The target was a KfrA N-terminal DNA-binding domain-containing protein from Sphingomonas, possibly just one domain of it.

Target sequence: MIPEKALLKRATVEMIRGVGGLEAGAGFTRVGKSMLADYGSPNKPDCFAPIDVVADLEPLSRERTGWPHVTQALCKLMGGTFVAEPDAPATSADLLSLCAQLSDEFNDAVAAVCAGLADGAWCSKDGARLGGELDQLLRIVVQMRAVARHTSEGASA

Starting nanobody (VHH), numbered sequentially along the chain: QVQLVESGGGLVQAGDSLRVSCAGSGFTTDFPTSGWFRQAPGKEREFVASINRDGKTNYADSVRGRFTISRDNAESMMYLQMNSLKPEDTAVYYCAAIGRSRSGRGVRFYHGYWGQGTQVTVSS

Structure prediction before any mutation:
């Protein structure tokens, strides 16, 4: 199986586990347990989850690390990354707090770079640390962007 | 904003019946596919029952024939009637639903919602 298809299979398994397993998946979709198992099976190389099944299951797998599993895998294959919109969108009243959070997280990202380079060797743990800080930074940026878009579309006016 | 709140848990004896309720708020129309899960101490959360928009039900094999899921769309309530309870049914019971919510741009997105849980304890 080529790496792209294997990535989708692994992501499908993670999504199904995140919902609570095959019985849960069958309960929340139009497909049965056997078909769901096939979607995640490397031994069924031509069987993949339909996009409507993914839409049914991803919302319920949010608590599992790596969410959204299949969606993020597809974004990766397209050379992008998934970024969730906030559940409770920020308003203009939040902007000063968001600026403070942005500044703090930027400093944390810089500190992660400095710490990782301090011994002259950049390792996978340094990359993971920086990646975590950048994910936090990205969440703040998405919240601020939501305020900018909402305001420019006239919702505040 | 969609919220799910469970109630009706408690301590019962093996063989007893108990009904847990899930109150939904913030759903606009058509109550979506929803269901019940449970989590015993030290175990992963497991599926119990679901009911789709058309009223079609599905049950985990371990509860089939003993538990009945139902829904009152007018009151935004979902129920799990649990009969012939066994000590192995002891768990925190969670309701879950897939629904749509407004984003900051007025676009509706699919979201998964979980309640906080209600404890059901079945003593032998």
């Amino acid at each position: 199986m080529i790496p792209e298809k294997a990535l989708l299979k692994r992501a499908t398994v993670e999504m199904i586990r995140g919902v609570g397993g095959l019985e849960a998946g069958a309960g929340f979709t139009r497909v049965g347990k056997s078909m769901l198992a096939d979607y995640g099976s490397p031994n069924k190389p031509d069987c993949f989850a339909p996009i409507d099944v993914v839409a049914d299951l991803e919302p319920l797998s949010r608590e599992r690390t790596g969410w959204p599993h299949v969606t993020q895998a597809l974004c990766k294959l397209m050379g992008g990354t998934f970024v969730a919109e906030p559940d409770a969108p920020a308003t203009s009243a939040d902007l000063l707090s968001l600026c403070a959070q942005l500044s703090d997280e930027f400093n944390d990202a810089v500190a992660a770079v400095c710490a990782g380079l301090a011994d002259g060797a950049w390792c996978s743990k340094d990359g993971a640390r920086l990646g975590g800080e950048l994910d936090q930074l990205l969440r703040i940026v998405v919240q601020m962007r939501a305020v900018a878009r909402h305001t420019s579309e006239g919702a505040s006016a | 904003q969609v919220q799910l709140v469970e109630s009706g848990g408690g301590l019962v004896q093996a063989g007893d019946s108990l009904r847990v309720s899930c109150a939904g708020s913030g759903f606009t129309t058509d109550f979506p596919t929803s269901g019940w899960f449970r989590q015993a101490p030290g175990k992963e959360r497991e599926f119990v029952a679901s009911i789709n928009r058309d009223g079609k039900t599905n049950y985990a094999d371990s509860v089939r024939g003993r538990f009945t899921i139902s829904r009152d769309n007018a009151e935004s309530m979902m129920y799990l009637q649990m009969n012939s309870l066994k000590p192995e049914d002891t768990a925190v019971y969670y309701c879950a639903a897939i629904g749509r919510s407004r984003s900051g741009r007025g676009v509706r997105f699919y979201h998964g919602y979980w309640g906080q849980g209600t404890q059901v304890t079945v003593s032998s």

All structures and effects on binding described here were computed, so they are plausible estimates rather than measurements.

## Candidate 1: Ala96Tyr

In the Ala96Tyr variant, predicted recognition of the target was far poorer than in the starting design. Ala96, at the base of CDR3, had grazed the target's Phe28 and Leu60. The variant could not be placed reliably, but a tyrosine ring may have been too large for the space beside them. The mutation was dropped.

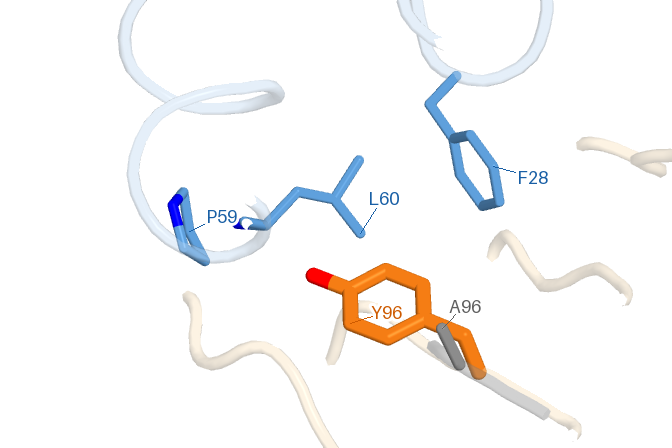
Ala96Tyr near the target's Phe28, Pro59 and Leu60, with the old side chain gray, the new one orange and target residues blue. In every panel, a dashed line is a polar contact in that particular model; the discussion ignores those that don't recur across predictions.

## Candidate 2: His111Phe

Introducing His111Phe into CDR3 decreased the binder's predicted affinity. The histidine had formed a hydrogen bond with the target's Asp87. The new binding geometry was uncertain, but phenylalanine has no polar group to offer a carboxylate, a likely reason for the decline. His111 stayed.

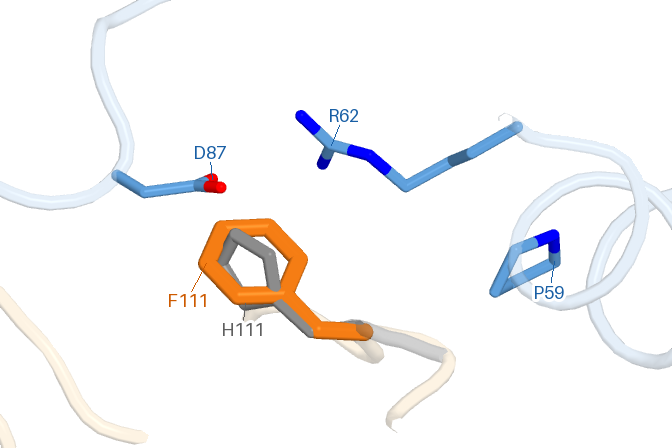
His111Phe with the target's Pro59, Arg62 and Asp87.

## Candidate 3: Tyr110Asn and Gly112Pro

Introduced together into CDR3, Tyr110Asn and Gly112Pro were a predicted setback for binding. Tyr110 had brushed the target's Ala55 and Pro59, while Gly112 lay lightly against its Pro59 and Leu60. With no dependable model of the complex, the lost ring and the stiffer backbone could not be told apart as causes. Neither mutation was kept.

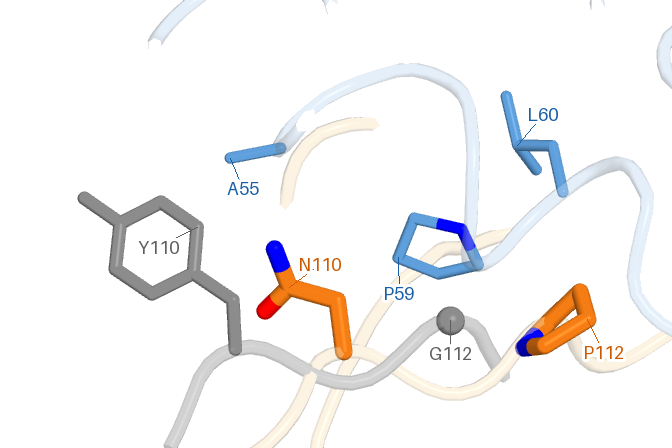
Tyr110Asn and Gly112Pro beside the target's Ala55, Pro59 and Leu60.

## Candidate 4: Gly35Glu

When Gly35Glu was introduced into CDR1, predicted binding declined sharply. Gly35 had just reached the target's Phe28, and the variant found no convincing placement. Glycine probably left room for that ring, whereas glutamate would have pushed bulk and charge into a nonpolar space. The glycine was retained.

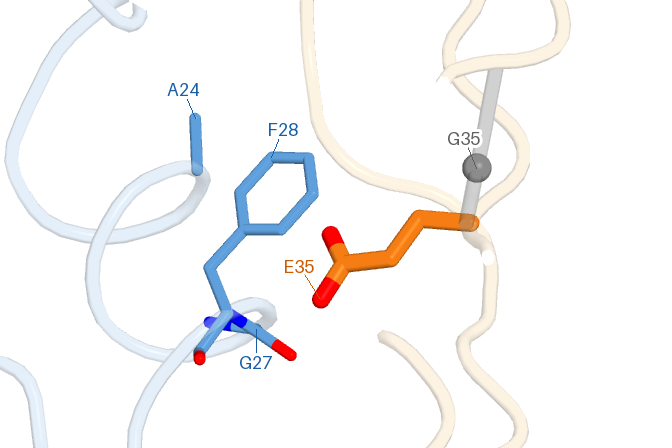
Gly35Glu with the target's Ala24, Gly27 and Phe28.

## Candidate 5: Thr33Asn, Ser34Asp, Gly104Ala and Tyr113Ser

Taken as a set, Thr33Asn and Ser34Asp in CDR1 and Gly104Ala and Tyr113Ser in CDR3 appeared to disfavor binding in the model. Thr33 had rested against the target's Phe28, with Ser34 at the ring's fringe. Tyr113 had skimmed the target's Leu60, and Gly104 had no stable partner. Greater polarity around this hydrophobic patch may have hurt, but the new contacts were unresolved and no single mutation could be blamed. All were discarded.

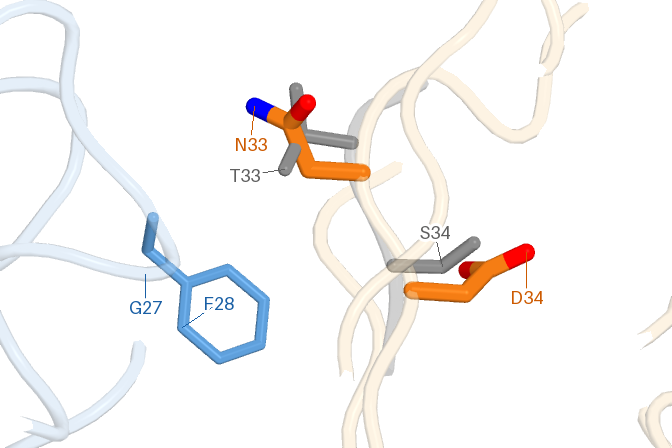
Thr33Asn and Ser34Asp near the target's Gly27 and Phe28.

## Candidate 6: Gly112Phe

With Gly112Phe in CDR3, the binder was predicted to hold the target less tightly. The glycine's light contact with the target's Pro59 and Leu60 gave way to an ill-defined complex. A large ring may simply not have fitted there, and the starting design remained the best design so far.

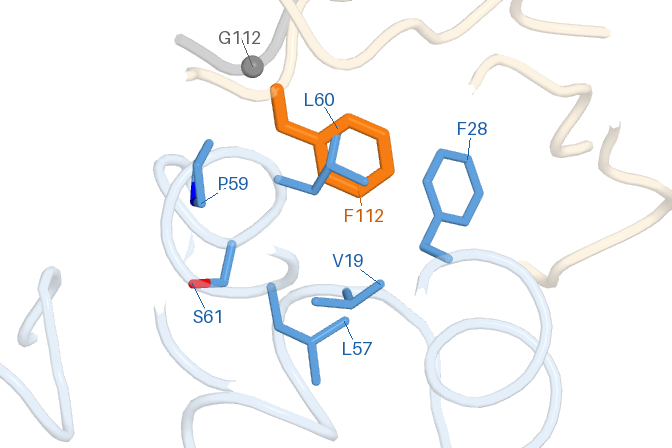
Gly112Phe laid onto the earlier design's pose, with the target's Val19, Phe28, Leu57, Pro59, Leu60 and Ser61.

## Candidate 7: Ser34Ala

In the Ser34Ala variant, predicted recognition was about equal to that of the best design so far. Both serine and alanine made only glancing contact with the target's Phe28, suggesting that this CDR1 hydroxyl contributed little. The mutation was not carried forward.

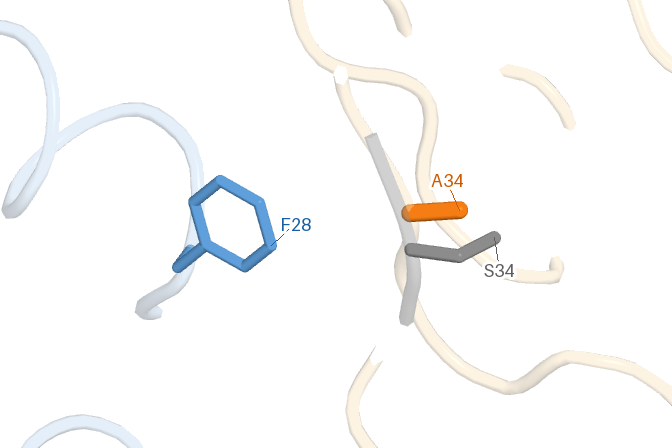
Ser34Ala beside the target's Phe28.

## Candidate 8: Thr33Glu and His111Tyr

Introducing Thr33Glu and His111Tyr greatly decreased predicted affinity. These replaced the threonine lying against the target's Phe28 and the histidine bonded to its Asp87, and no trustworthy arrangement emerged. A charge beside the aromatic ring, a bulkier residue at binder position 111, or both could have been responsible. The pair was rejected.

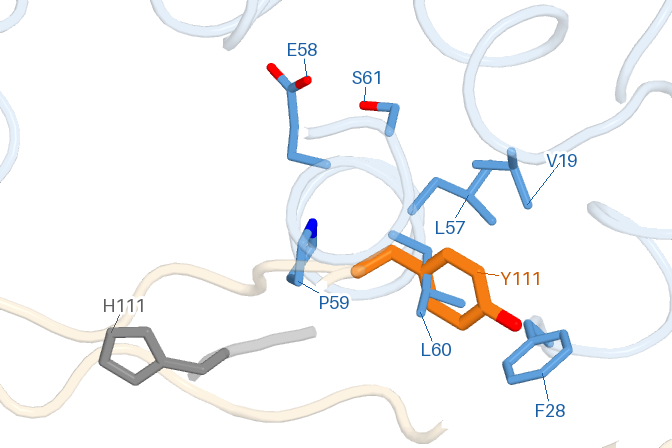
His111Tyr laid onto the earlier design's pose, with the target's Val19, Phe28 and Leu57 through Ser61.

## Candidate 9: Thr33Leu and Ile98Thr

Introduced into this binder, Thr33Leu and Ile98Thr were a setback for predicted binding. Ile98 in CDR3 had packed against the target's Phe28, Asp56 and Leu60, sharing Phe28 with Thr33. The variant's placement was unclear. A smaller, more polar threonine may have covered this patch poorly, though the leucine could also have contributed. Neither was adopted.

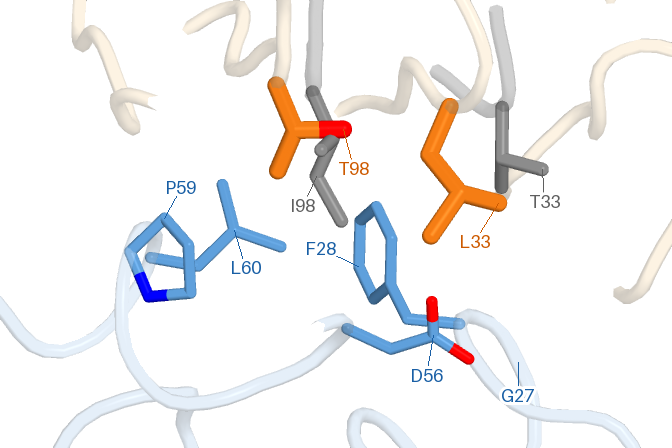
Ile98Thr and Thr33Leu with the target's Gly27, Phe28, Asp56, Pro59 and Leu60.

## Candidate 10: Gly106Arg and His111Lys

When Gly106Arg and His111Lys were introduced into CDR3, predicted binding improved. Gly106 had lacked a steady contact, whereas arginine formed a salt bridge with the target's Glu153. Lysine turned the hydrogen bond with the target's Asp87 into a second salt bridge. Positive charges plausibly suited these acidic residues, although their separate contributions were unknown. This became the best design so far.

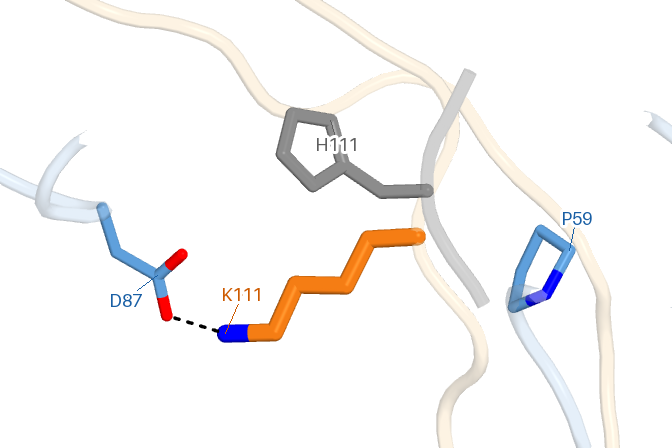
His111Lys with the target's Pro59 and Asp87.

## Candidate 11: Gly104Ile, Arg105Tyr, Val107Glu and Phe109Ile

Taken together, the CDR3 mutations Gly104Ile, Arg105Tyr, Val107Glu and Phe109Ile appeared to favor binding in the model. Binder positions 104 and 105 had made no lasting contact before. Ile104 now nestled against the target's Glu85, Pro86, Pro89 and Ala146 and formed a backbone hydrogen bond with Glu85. Tyr105 lay against the target's Glu85, Arg145, Ala146 and Arg149, with a hydrogen bond to Arg145.

Binder position 107 stayed clear of the target, Ile109 lost the phenylalanine's faint contact with the target's Pro86, and Arg106 lost its salt bridge. The new packing probably outweighed these losses, with tyrosine suiting an arginine-rich surface better than another arginine would. All four mutations were carried forward.

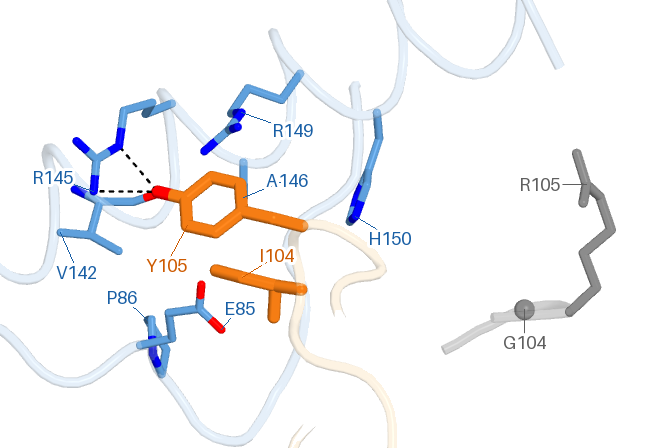
Arg105Tyr and Gly104Ile, with the old binder laid onto the new pose, beside the target's Glu85, Pro86, Val142, Arg145, Ala146, Arg149 and His150.

## Candidate 12: Pro32Leu

With Pro32Leu in CDR1, the binder was predicted to bind more tightly. Neither residue touched the target consistently, and the backbone hydrogen bond from Ile104 to the target's Glu85 disappeared, so the contacts did not explain the gain. Removing proline may have let the loop settle differently. Leu32 joined the best design so far.

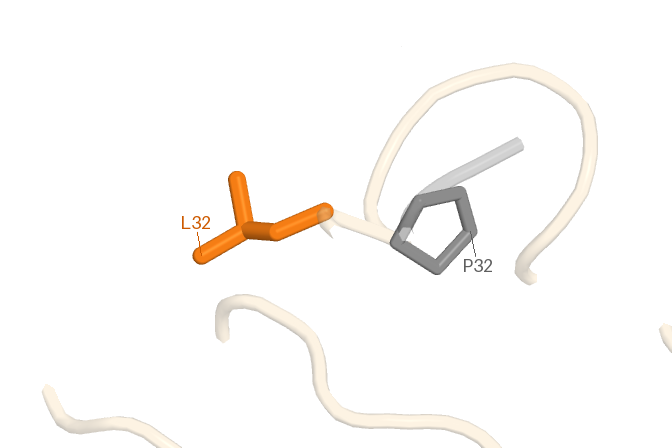
Pro32Leu, with no target residue close enough to be drawn.

## Candidate 13: Asn58His

In the Asn58His variant, predicted recognition was essentially unchanged. Asn58 in CDR2 had packed against the target's Gly27, and histidine reached Ala26 as well. The extra contact apparently added little, and asparagine stayed.

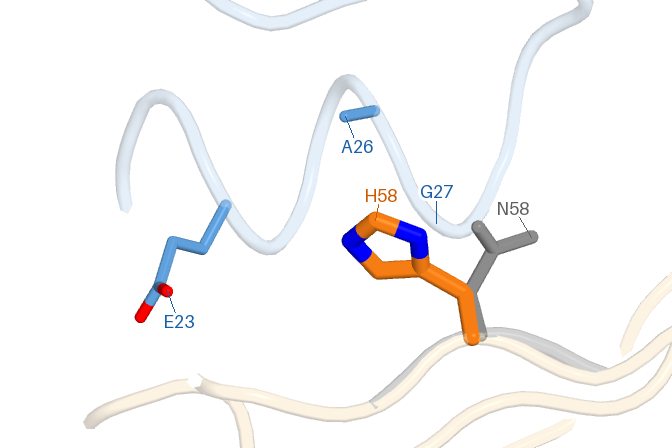
Asn58His near the target's Glu23, Ala26 and Gly27.

## Candidate 14: Asn58Ser, Ile104Ala, Arg106Gly and Gly112Pro

Introducing Asn58Ser, Ile104Ala, Arg106Gly and Gly112Pro left predicted affinity about the same. Ser58 loosened the contact with the target's Gly27. Ala104 kept the packing against the target's Pro86 and Pro89 and regained the backbone bond to Glu85, but no longer packed against Glu85 or Ala146. Binder position 106 had no steady partner either way, while Pro112 sat more firmly on the target's Pro59.

Small gains and losses may have cancelled. Proline at 112 was evidently tolerable in this setting, so it need not have caused the decline in candidate 3. The set was not kept.

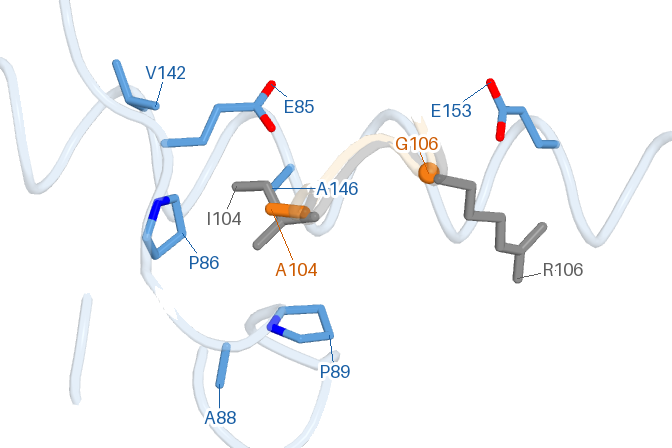
Ile104Ala and Arg106Gly with the target's Glu85, Pro86, Ala88, Pro89, Val142, Ala146 and Glu153.

## Candidate 15: Ser50Arg

Introduced into CDR2, Ser50Arg was a predicted setback for binding. Arginine preserved serine's hydrogen bond to the backbone of the target's Gly27 but lost its packing against Gly27 and Phe28. Elsewhere, the binder's Arg45 lost its salt bridge with Glu63, its Phe47 came away from Glu23, and its Asn58 left Gly27. The long side chain seemed to have pried the surfaces apart, and Ser50 was retained.

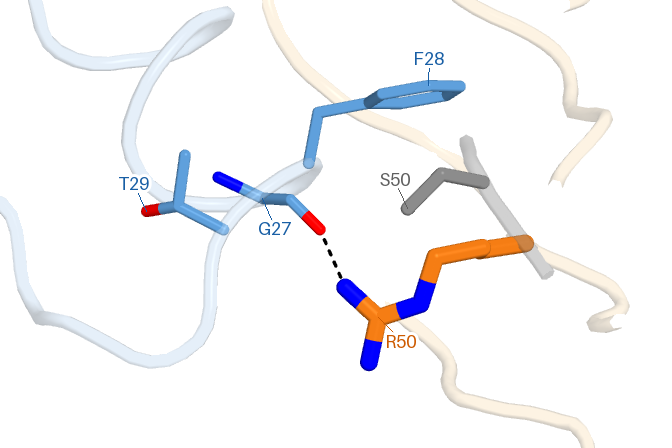
Ser50Arg with the target's Gly27, Phe28 and Thr29.

## Candidate 16: Thr33Ile and Lys111Val

When Thr33Ile and Lys111Val were introduced, predicted binding declined steeply. Isoleucine packed against the target's Phe28 as threonine had. Lys111 by then only grazed the target's Pro59 and Asp87, and valine kept just the Pro59 contact. Losing a positive charge near Asp87 may have mattered, but such modest contact changes did not account for so large a drop. Both mutations were dropped.

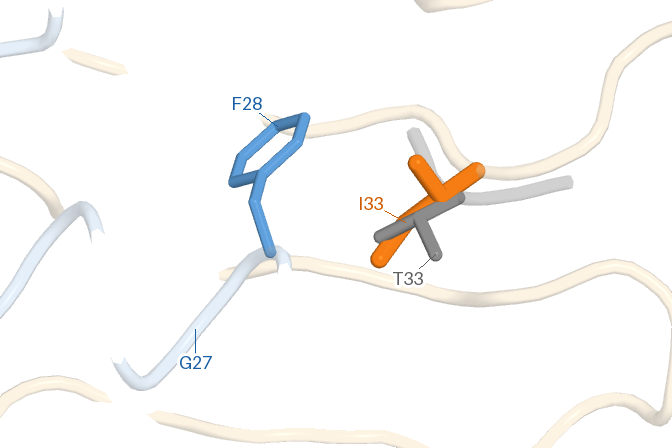
Thr33Ile beside the target's Gly27 and Phe28.

## The resulting design

Candidate 12 was the best overall, carrying Pro32Leu, Gly104Ile, Arg105Tyr, Gly106Arg, Val107Glu, Phe109Ile and His111Lys. It was predicted to bind far better than the starting design, with moderate confidence in the modelled interface.

Final sequence: QVQLVESGGGLVQAGDSLRVSCAGSGFTTDFLTSGWFRQAPGKEREFVASINRDGKTNYADSVRGRFTISRDNAESMMYLQMNSLKPEDTAVYYCAAIGRSRSIYRERIYKGYWGQGTQVTVSS

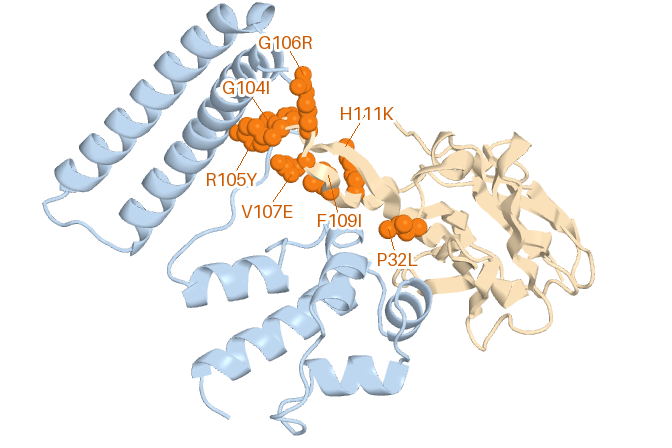
The whole final complex, with the target pale blue, the binder pale orange and side chains that differ from the start as orange spheres.

## What the predictions favored

The predictions favored a snug, largely nonpolar cradle for the target's Phe28 and its helical neighbors, built from the binder's Thr33, Phe37, Phe47, Ser50 and Ile98. The binder's Trp114 covered Leu60, its Tyr110 rested on Ala55, and its Arg45 and Asp61 formed salt bridges with Glu63 and Lys33, respectively.

A second patch, spanning the target's Glu85 to Pro89 and Arg145 to Arg149, suited a nonpolar residue at binder position 104 and a hydrogen-bonding aromatic at 105, with the binder's Ser103 bonding to Glu85. The model also preferred Leu32 in the binder, for no evident structural reason, and designs with lysine or histidine at 111, near the target's Asp87.

The predictions disfavored large side chains at binder positions 35, 50 and 96 and phenylalanine at 111 or 112. Every candidate that replaced Thr33 also fared worse, although that position was never changed alone.